User: A methionine between two prolines stands out in the site on this target, a PPC domain-containing protein from unclassified Elusimicrobiota.
The target sequence is: MRFKKDDSRYFLKLERGEDVLEALLRFAGETGVVSGSLTGIGAVADPVIGYYDLARKAYLRHELRGEYEVVSLTGSLSESEGRPMPHLHVVLSGPDGAARAGHLFSARVSLTLEAAFQSYPWPLVRKPDPDTGLKLLDLP
The starting nanobody is: QVQLVESGGGLVQPRGSLRLSCAASGFINLYSELSWYRQAPGKEREMVSTISLFWPDTNYSDSVKGRFTISRDNAKNTVYLHMNSLKPEDTAVYYCNARPSRGGPWGQGTQVTVSS

The two are predicted to dock like this:
Amino acid sequence: MRFKKDDSRYFLKLERGEDVLEALLRFAGETGVVSGSLTGIGAVADPVIGYYDLARKAYLRHELRGEYEVVSLTGSLSESEGRPMPHLHVVLSGPDGAARAGHLFSARVSLTLEAAFQSYPWPLVRKPDPDTGLKLLDLP
Amino acid sequence: QVQLVESGGGLVQPRGSLRLSCAASGFINLYSELSWYRQAPGKEREMVSTISLFWPDTNYSDSVKGRFTISRDNAKNTVYLHMNSLKPEDTAVYYCNARPSRGGPWGQGTQVTVSS
Repeated sequence: MRFKKDDSRYFLKLERGEDVLEALLRFAGETGVVSGSLTGIGAVADPVIGYYDLARKAYLRHELRGEYEVVSLTGSLSESEGRPMPHLHVVLSGPDGAARAGHLFSARVSLTLEAAFQSYPWPLVRKPDPDTGLKLLDLP
Repeated sequence: QVQLVESGGGLVQPRGSLRLSCAASGFINLYSELSWYRQAPGKEREMVSTISLFWPDTNYSDSVKGRFTISRDNAKNTVYLHMNSLKPEDTAVYYCNARPSRGGPWGQGTQVTVSS
């Protein structure tokens, strides 16, 4: 993973073979950013996406095989209990052109992935929410 | 760099129970999932269970569904595999791994032996 910095803004290039979430976590560790938002495009292999079933308080997990266009990657970097916490959603397109979308659990960069990242000088804190079973942003 | 240490293996009778532990130390912030794998003699390493470190998401292989439960204790940076109703076919070296499906960092493993 490589990046260029301009003030609070970063442009990232993730390289073939890297995991998307690991690369973002490494970026946070190398730069010291504590929070931000990102958007990206690229290509991934073997992505794992999900849909949160609120009634069950659990994800419906979809393990996709093969290579996909990342038509849209959007998300945030926040923290929970002092640990960086990425939250990413994707829209993926396969060889048939059909879209698959959801919460991103993992994906391996298959060609390249490029992303614009906007950092903030303050932490975004997540806390457990009993009603949803998720760690939600705790904004004043 | 993350360091992974498996423990809790041993000799157990059929239908018995064990709890395996995977203690993580070092740069644990680099990883979003932990997985348990196992490898029996003469067989390929196979996935047993995966847990997200951030989200309420767990996954199990068909061979262990209903018998094994994966859980985490974030305060201790530890992931557990609770194994119940053990069978001789569960005999293997059990490994934890920080990057499922990628060949990421591996622990040294812990031997589980279910007597026949």
How should I read the comparisons?

Reply: All structures and effects come from structure prediction, with no binding measured. Each variant is built on and compared with the working design, the best so far. Numbering is sequential along each chain, rather than by an antibody scheme.

User: What does W55N do in CDR2?

Reply: Predicted binding is much weaker. The binder's Trp55 lies against target Tyr59, Met85, His87, His103 and Phe105, and hydrogen-bonds to His103. With asparagine, no reliable pose emerges, probably because a small polar group cannot cover that broad surface.

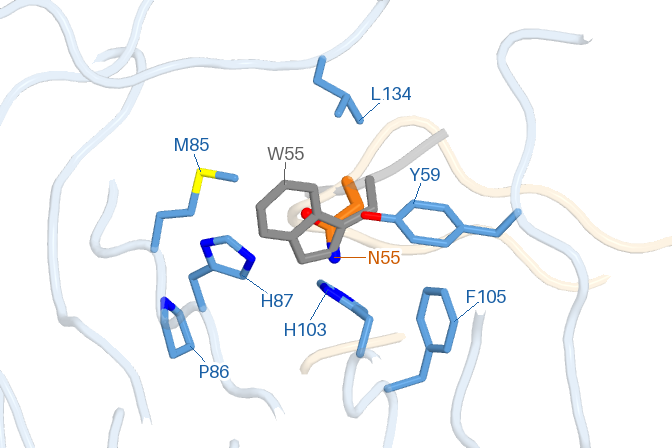
W55N near target Tyr59, Met85, His103 and Phe105, with the old side chain gray, the new one orange and target residues blue. The close-ups each come from a single predicted structure, whose polar contacts are dashed; a bond that most other predictions lack is treated as absent in the text.

User: And L30F in CDR1?

Reply: It is predicted to be neutral, so leucine stays. Both side chains rest against target Arg26, and the ring adds no new partner.

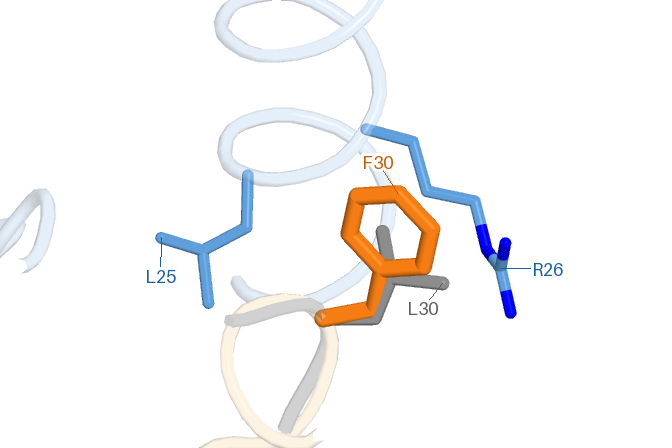
L30F beside target Leu25 and Arg26.

User: What about N59D in CDR2?

Reply: Predicted binding is about the same, and asparagine stays. Aspartate still leans on target Arg61, but trades a hydrogen bond to target Glu63 for a clash of like charges. Attraction to the arginine may offset that cost.

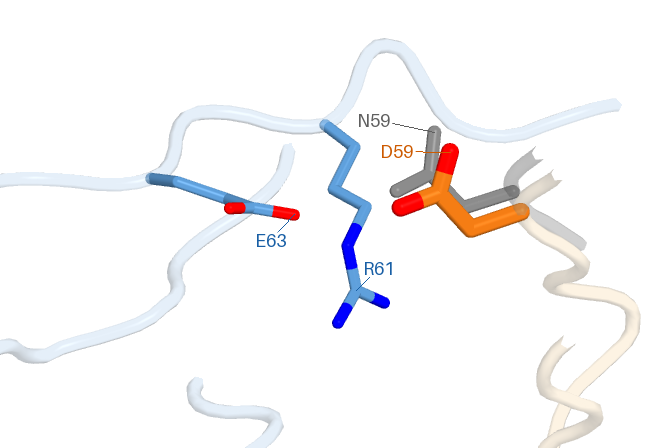
N59D with target Arg61 and Glu63.

User: How does F54G fare, also in CDR2?

Reply: It is predicted to be strongly deleterious. The binder's Phe54 covers the target stretch from Arg83 to Pro86, including the proline-flanked Met85. Glycine removes the ring and may loosen the loop, and the complex has no dependable pose.

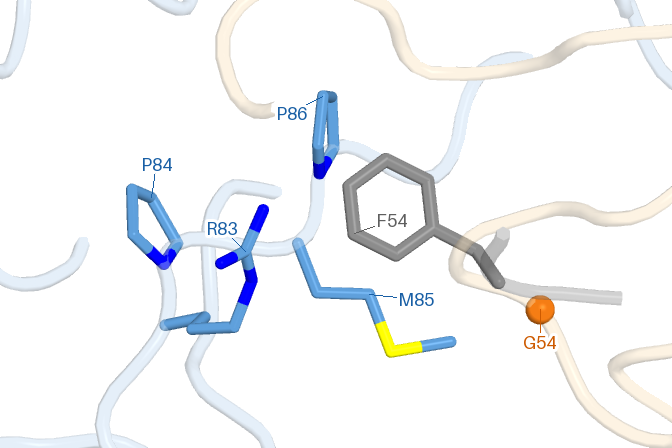
F54G along target Arg83, Pro84, Met85 and Pro86.

User: What happens with E33Q in CDR1?

Reply: This change is predicted to improve binding, and it joins the working design. Glutamate forms a salt bridge with target Arg61, whereas glutamine only grazes target Phe105 and Ser106. The contacts don't explain the gain, though a charge may be costly to bury here.

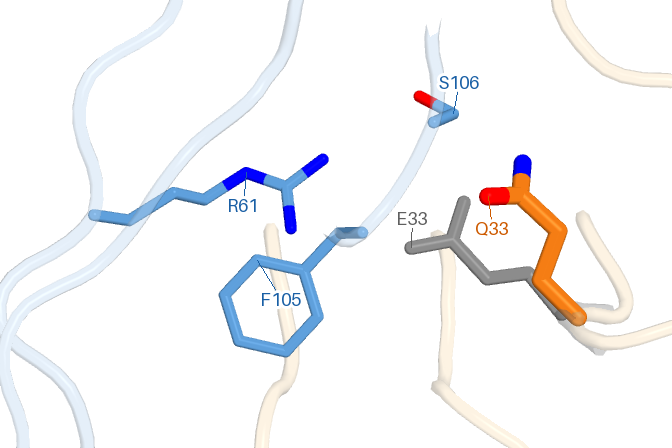
E33Q near target Arg61, Phe105 and Ser106.

User: And F54Y?

Reply: It is computed to be unfavorable. In the working design, Phe54 meets target Leu25, Met85 and Pro86. Tyrosine keeps Met85, contacts Pro84 and hydrogen-bonds to its backbone, but leaves Leu25 and Pro86. The hydroxyl seems to pull the ring from a better nonpolar seat.

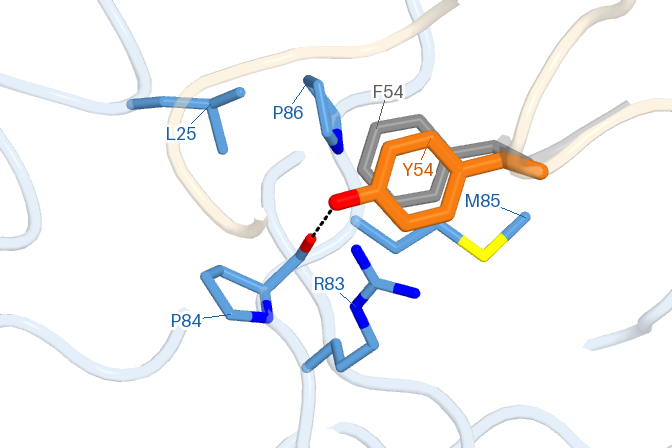
F54Y among target Leu25, Pro84, Met85 and Pro86.

User: What does Y31L do in CDR1?

Reply: Predicted binding is stronger, so leucine is carried forward. It gives up tyrosine's contact with target Glu22 but keeps the backbone hydrogen bond to target Arg83. The binder's Leu30 regains a contact with target Arg26 that lapsed with E33Q, so the smaller residue may help the loop settle.

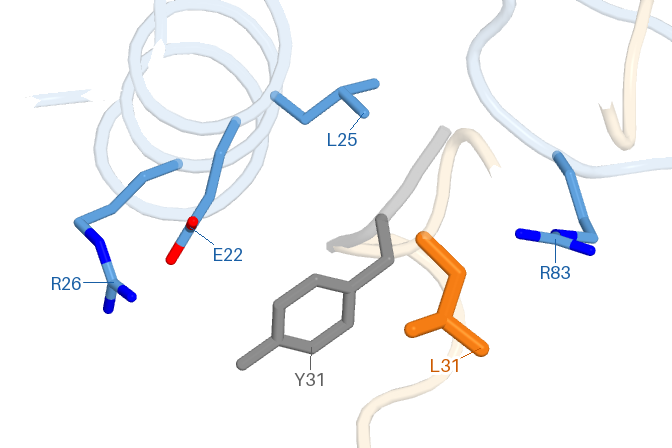
Y31L near target Glu22, Leu25, Arg26 and Arg83.

User: What about P56M in CDR2?

Reply: It is predicted to impair binding severely. Proline nestles against target Tyr52, Tyr59 and Leu134, while methionine finds no lasting partner. The binder's Trp55 also loses target Tyr59, suggesting that the compact, rigid proline both fits its niche and positions its neighbor.

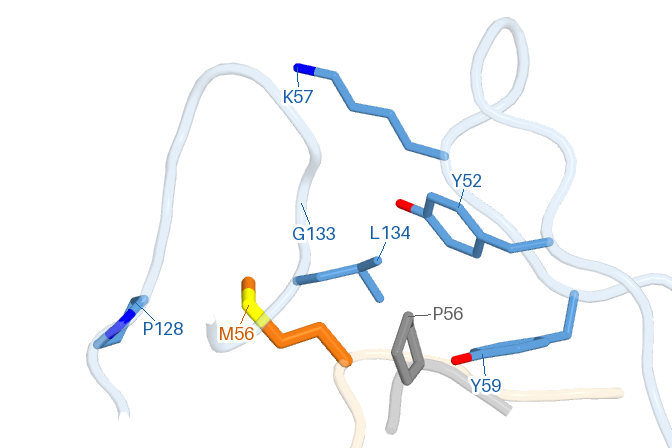
P56M near target Tyr52, Tyr59 and Leu134.

User: What if F27L and S32N in CDR1 come with R99F in CDR3?

Reply: Together they are predicted to be beneficial, and all three enter the working design. Binder position 27 has no persistent contact either way, and position 32 stays against target Leu21. Phe99 lies on target Glu22, which arginine only brushed.

The binder also gains hydrogen bonds from Ser101 to target Glu22 and from framework Asn77 to target Arg83. Its Ile28 now rests on Arg83, while the backbone bonds from Ile28 and Leu31 to that arginine disappear. No single change can be credited.

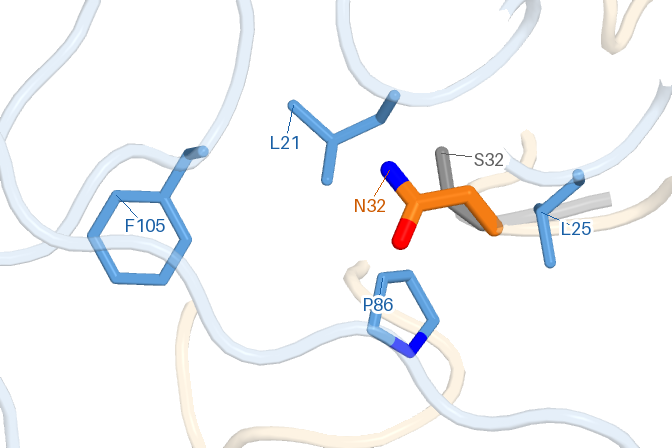
S32N with target Leu21, Leu25, Pro86 and Phe105.

User: How does I28L compare, in CDR1?

Reply: Predicted binding is weaker. Leucine replaces isoleucine's packing on target Arg83 with a backbone hydrogen bond, and the binder's Asn77 and Ser101 lose their hydrogen bonds. Branching close to the backbone may help hold the loop in place.

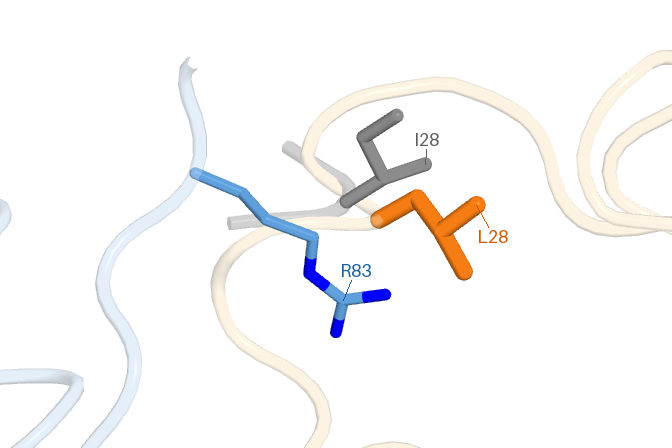
I28L beside target Arg83.

User: And I28L combined with L30P, plus S101D in CDR3?

Reply: The combination is computed to be unfavorable. The binder's Leu28 only skims target Arg83, and Pro30 leaves target Arg26. Asp101 swaps serine's hydrogen bond to target Glu22 for a salt bridge with target Arg108, but sits near the like-charged target Asp19. Since I28L alone is also unfavorable, the roles of the other two are unclear.

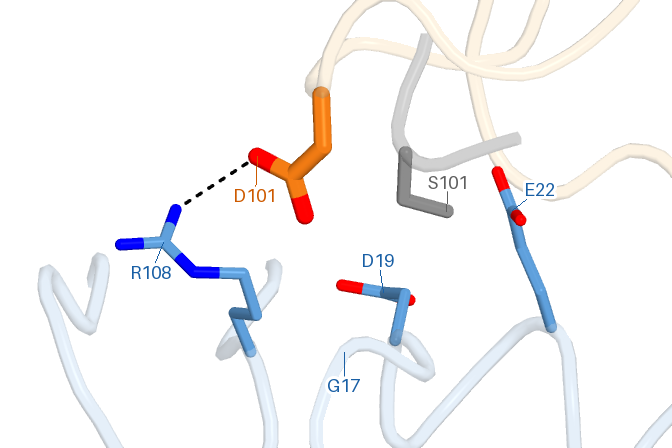
S101D near target Gly17, Asp19, Glu22 and Arg108.

User: What does W55I do?

Reply: Predicted binding is far weaker. Tryptophan, which now also reaches target Leu134, offers a flat ring and a hydrogen bond to target His103. Isoleucine has neither and gives no credible pose, so being nonpolar appears insufficient.

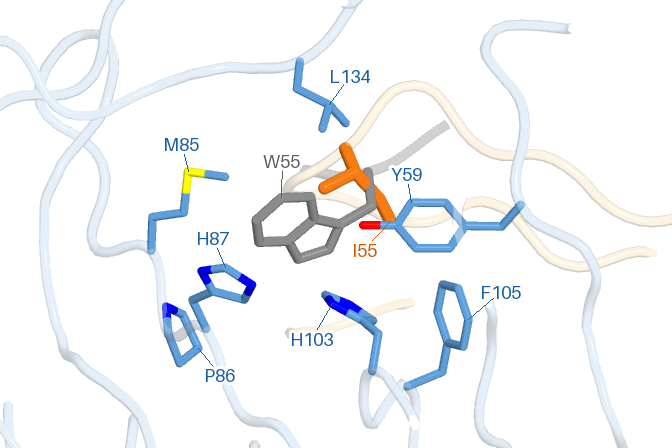
W55I near target Tyr59, Met85, His103, Phe105 and Leu134.

User: And W55R?

Reply: This is predicted to be strongly deleterious too, again without a trustworthy pose. Arginine is long and can donate hydrogen bonds, but it would put a flexible, charged group on the largely aromatic patch that tryptophan covers.

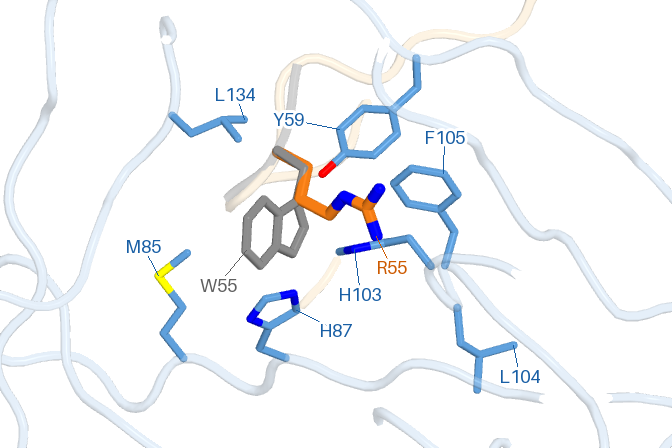
W55R laid onto the earlier design's pose, near target Tyr59, Met85, His103 and Phe105.

User: What about L30K?

Reply: It is predicted to impair binding greatly. Lysine leaves target Arg26 and just grazes target Leu25, while the binder's Ile28 and Asn29 lose their hold on target Arg83 and Pro84. Since phenylalanine is tolerated here, repulsion from Arg26 is a plausible cause.

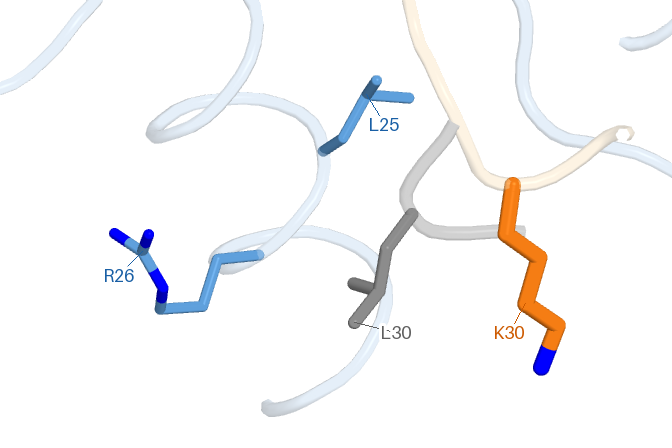
L30K beside target Leu25 and Arg26.

User: How do L31V, F54L and D57S fare together?

Reply: Predicted binding is weaker. The binder's Val31, like leucine, makes only glancing contact. Leu54 keeps target Met85 but exchanges Pro86 for Arg83. In the same loop, Ser57 stays on target Phe105 and gains target Tyr59, but offers target Arg61 a hydrogen bond in place of a salt bridge. The loss cannot be assigned to one change.

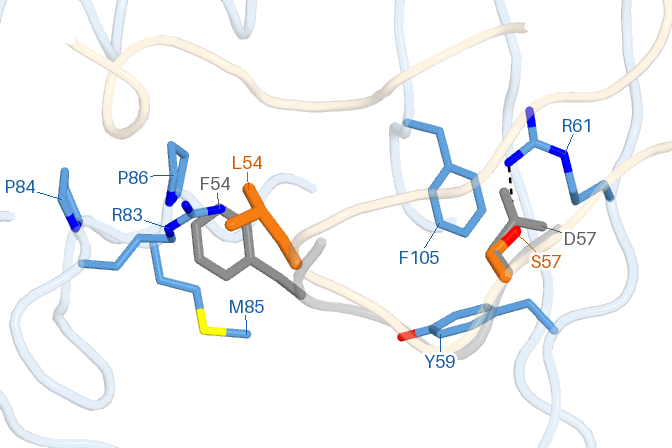
F54L and D57S near target Tyr59, Arg61, Met85, Pro86 and Phe105.

User: And Q33A?

Reply: It is predicted to be neutral, and glutamine stays. Alanine loses the faint contacts with target Phe105 and Ser106 at no evident cost. The earlier gain from E33Q therefore probably comes from removing glutamate.

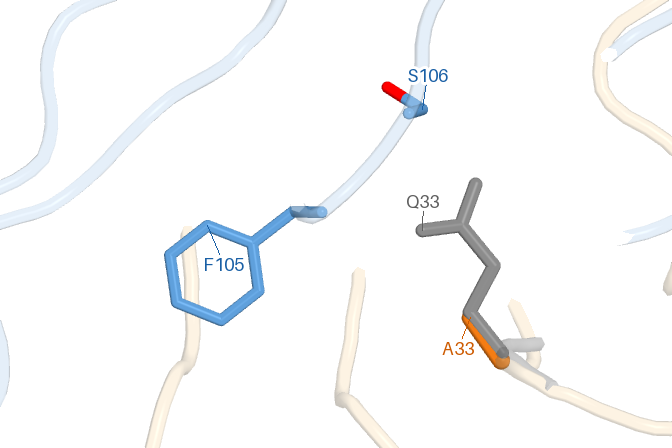
Q33A near target Phe105 and Ser106.

User: Which design comes out best, and what does this target want?

Reply: The best carries F27L, Y31L, S32N, E33Q and R99F. Its modelled interface is confident, and its predicted binding is much stronger than the starting design's.
Its sequence is: QVQLVESGGGLVQPRGSLRLSCAASGLINLLNQLSWYRQAPGKEREMVSTISLFWPDTNYSDSVKGRFTISRDNAKNTVYLHMNSLKPEDTAVYYCNAFPSRGGPWGQGTQVTVSS

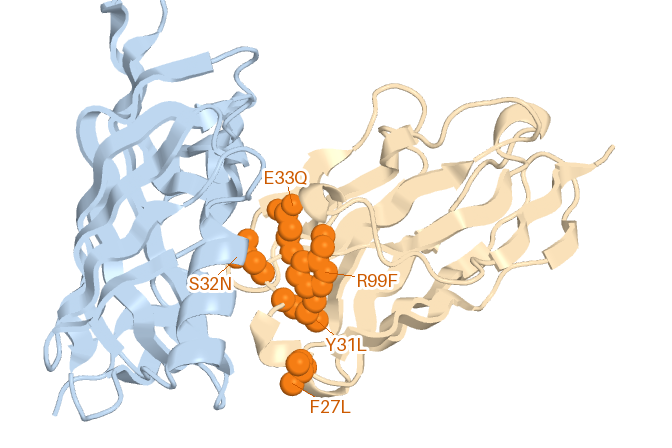
The final complex, with the target pale blue, the binder pale orange and side chains that differ from the start as orange spheres.

The predictions favor a ring-rich core in the binder's CDR2: Phe54 on target Met85 and Pro86, Trp55 across the patch around target His103, and Pro56 against target Tyr52, Tyr59 and Leu134. Nearby, the binder's Asp57 pairs with target Arg61.

In CDR1, they favor isoleucine at 28 against target Arg83, leucine or phenylalanine at 30 against target Arg26, leucine over tyrosine at 31, and uncharged glutamine or alanine at 33. Binder Leu27, Asn32 and Phe99 are supported only as a set.

They argue against replacing the CDR2 core residues, putting lysine beside target Arg26, or assuming that an extra hydrogen bond or salt bridge repays lost packing.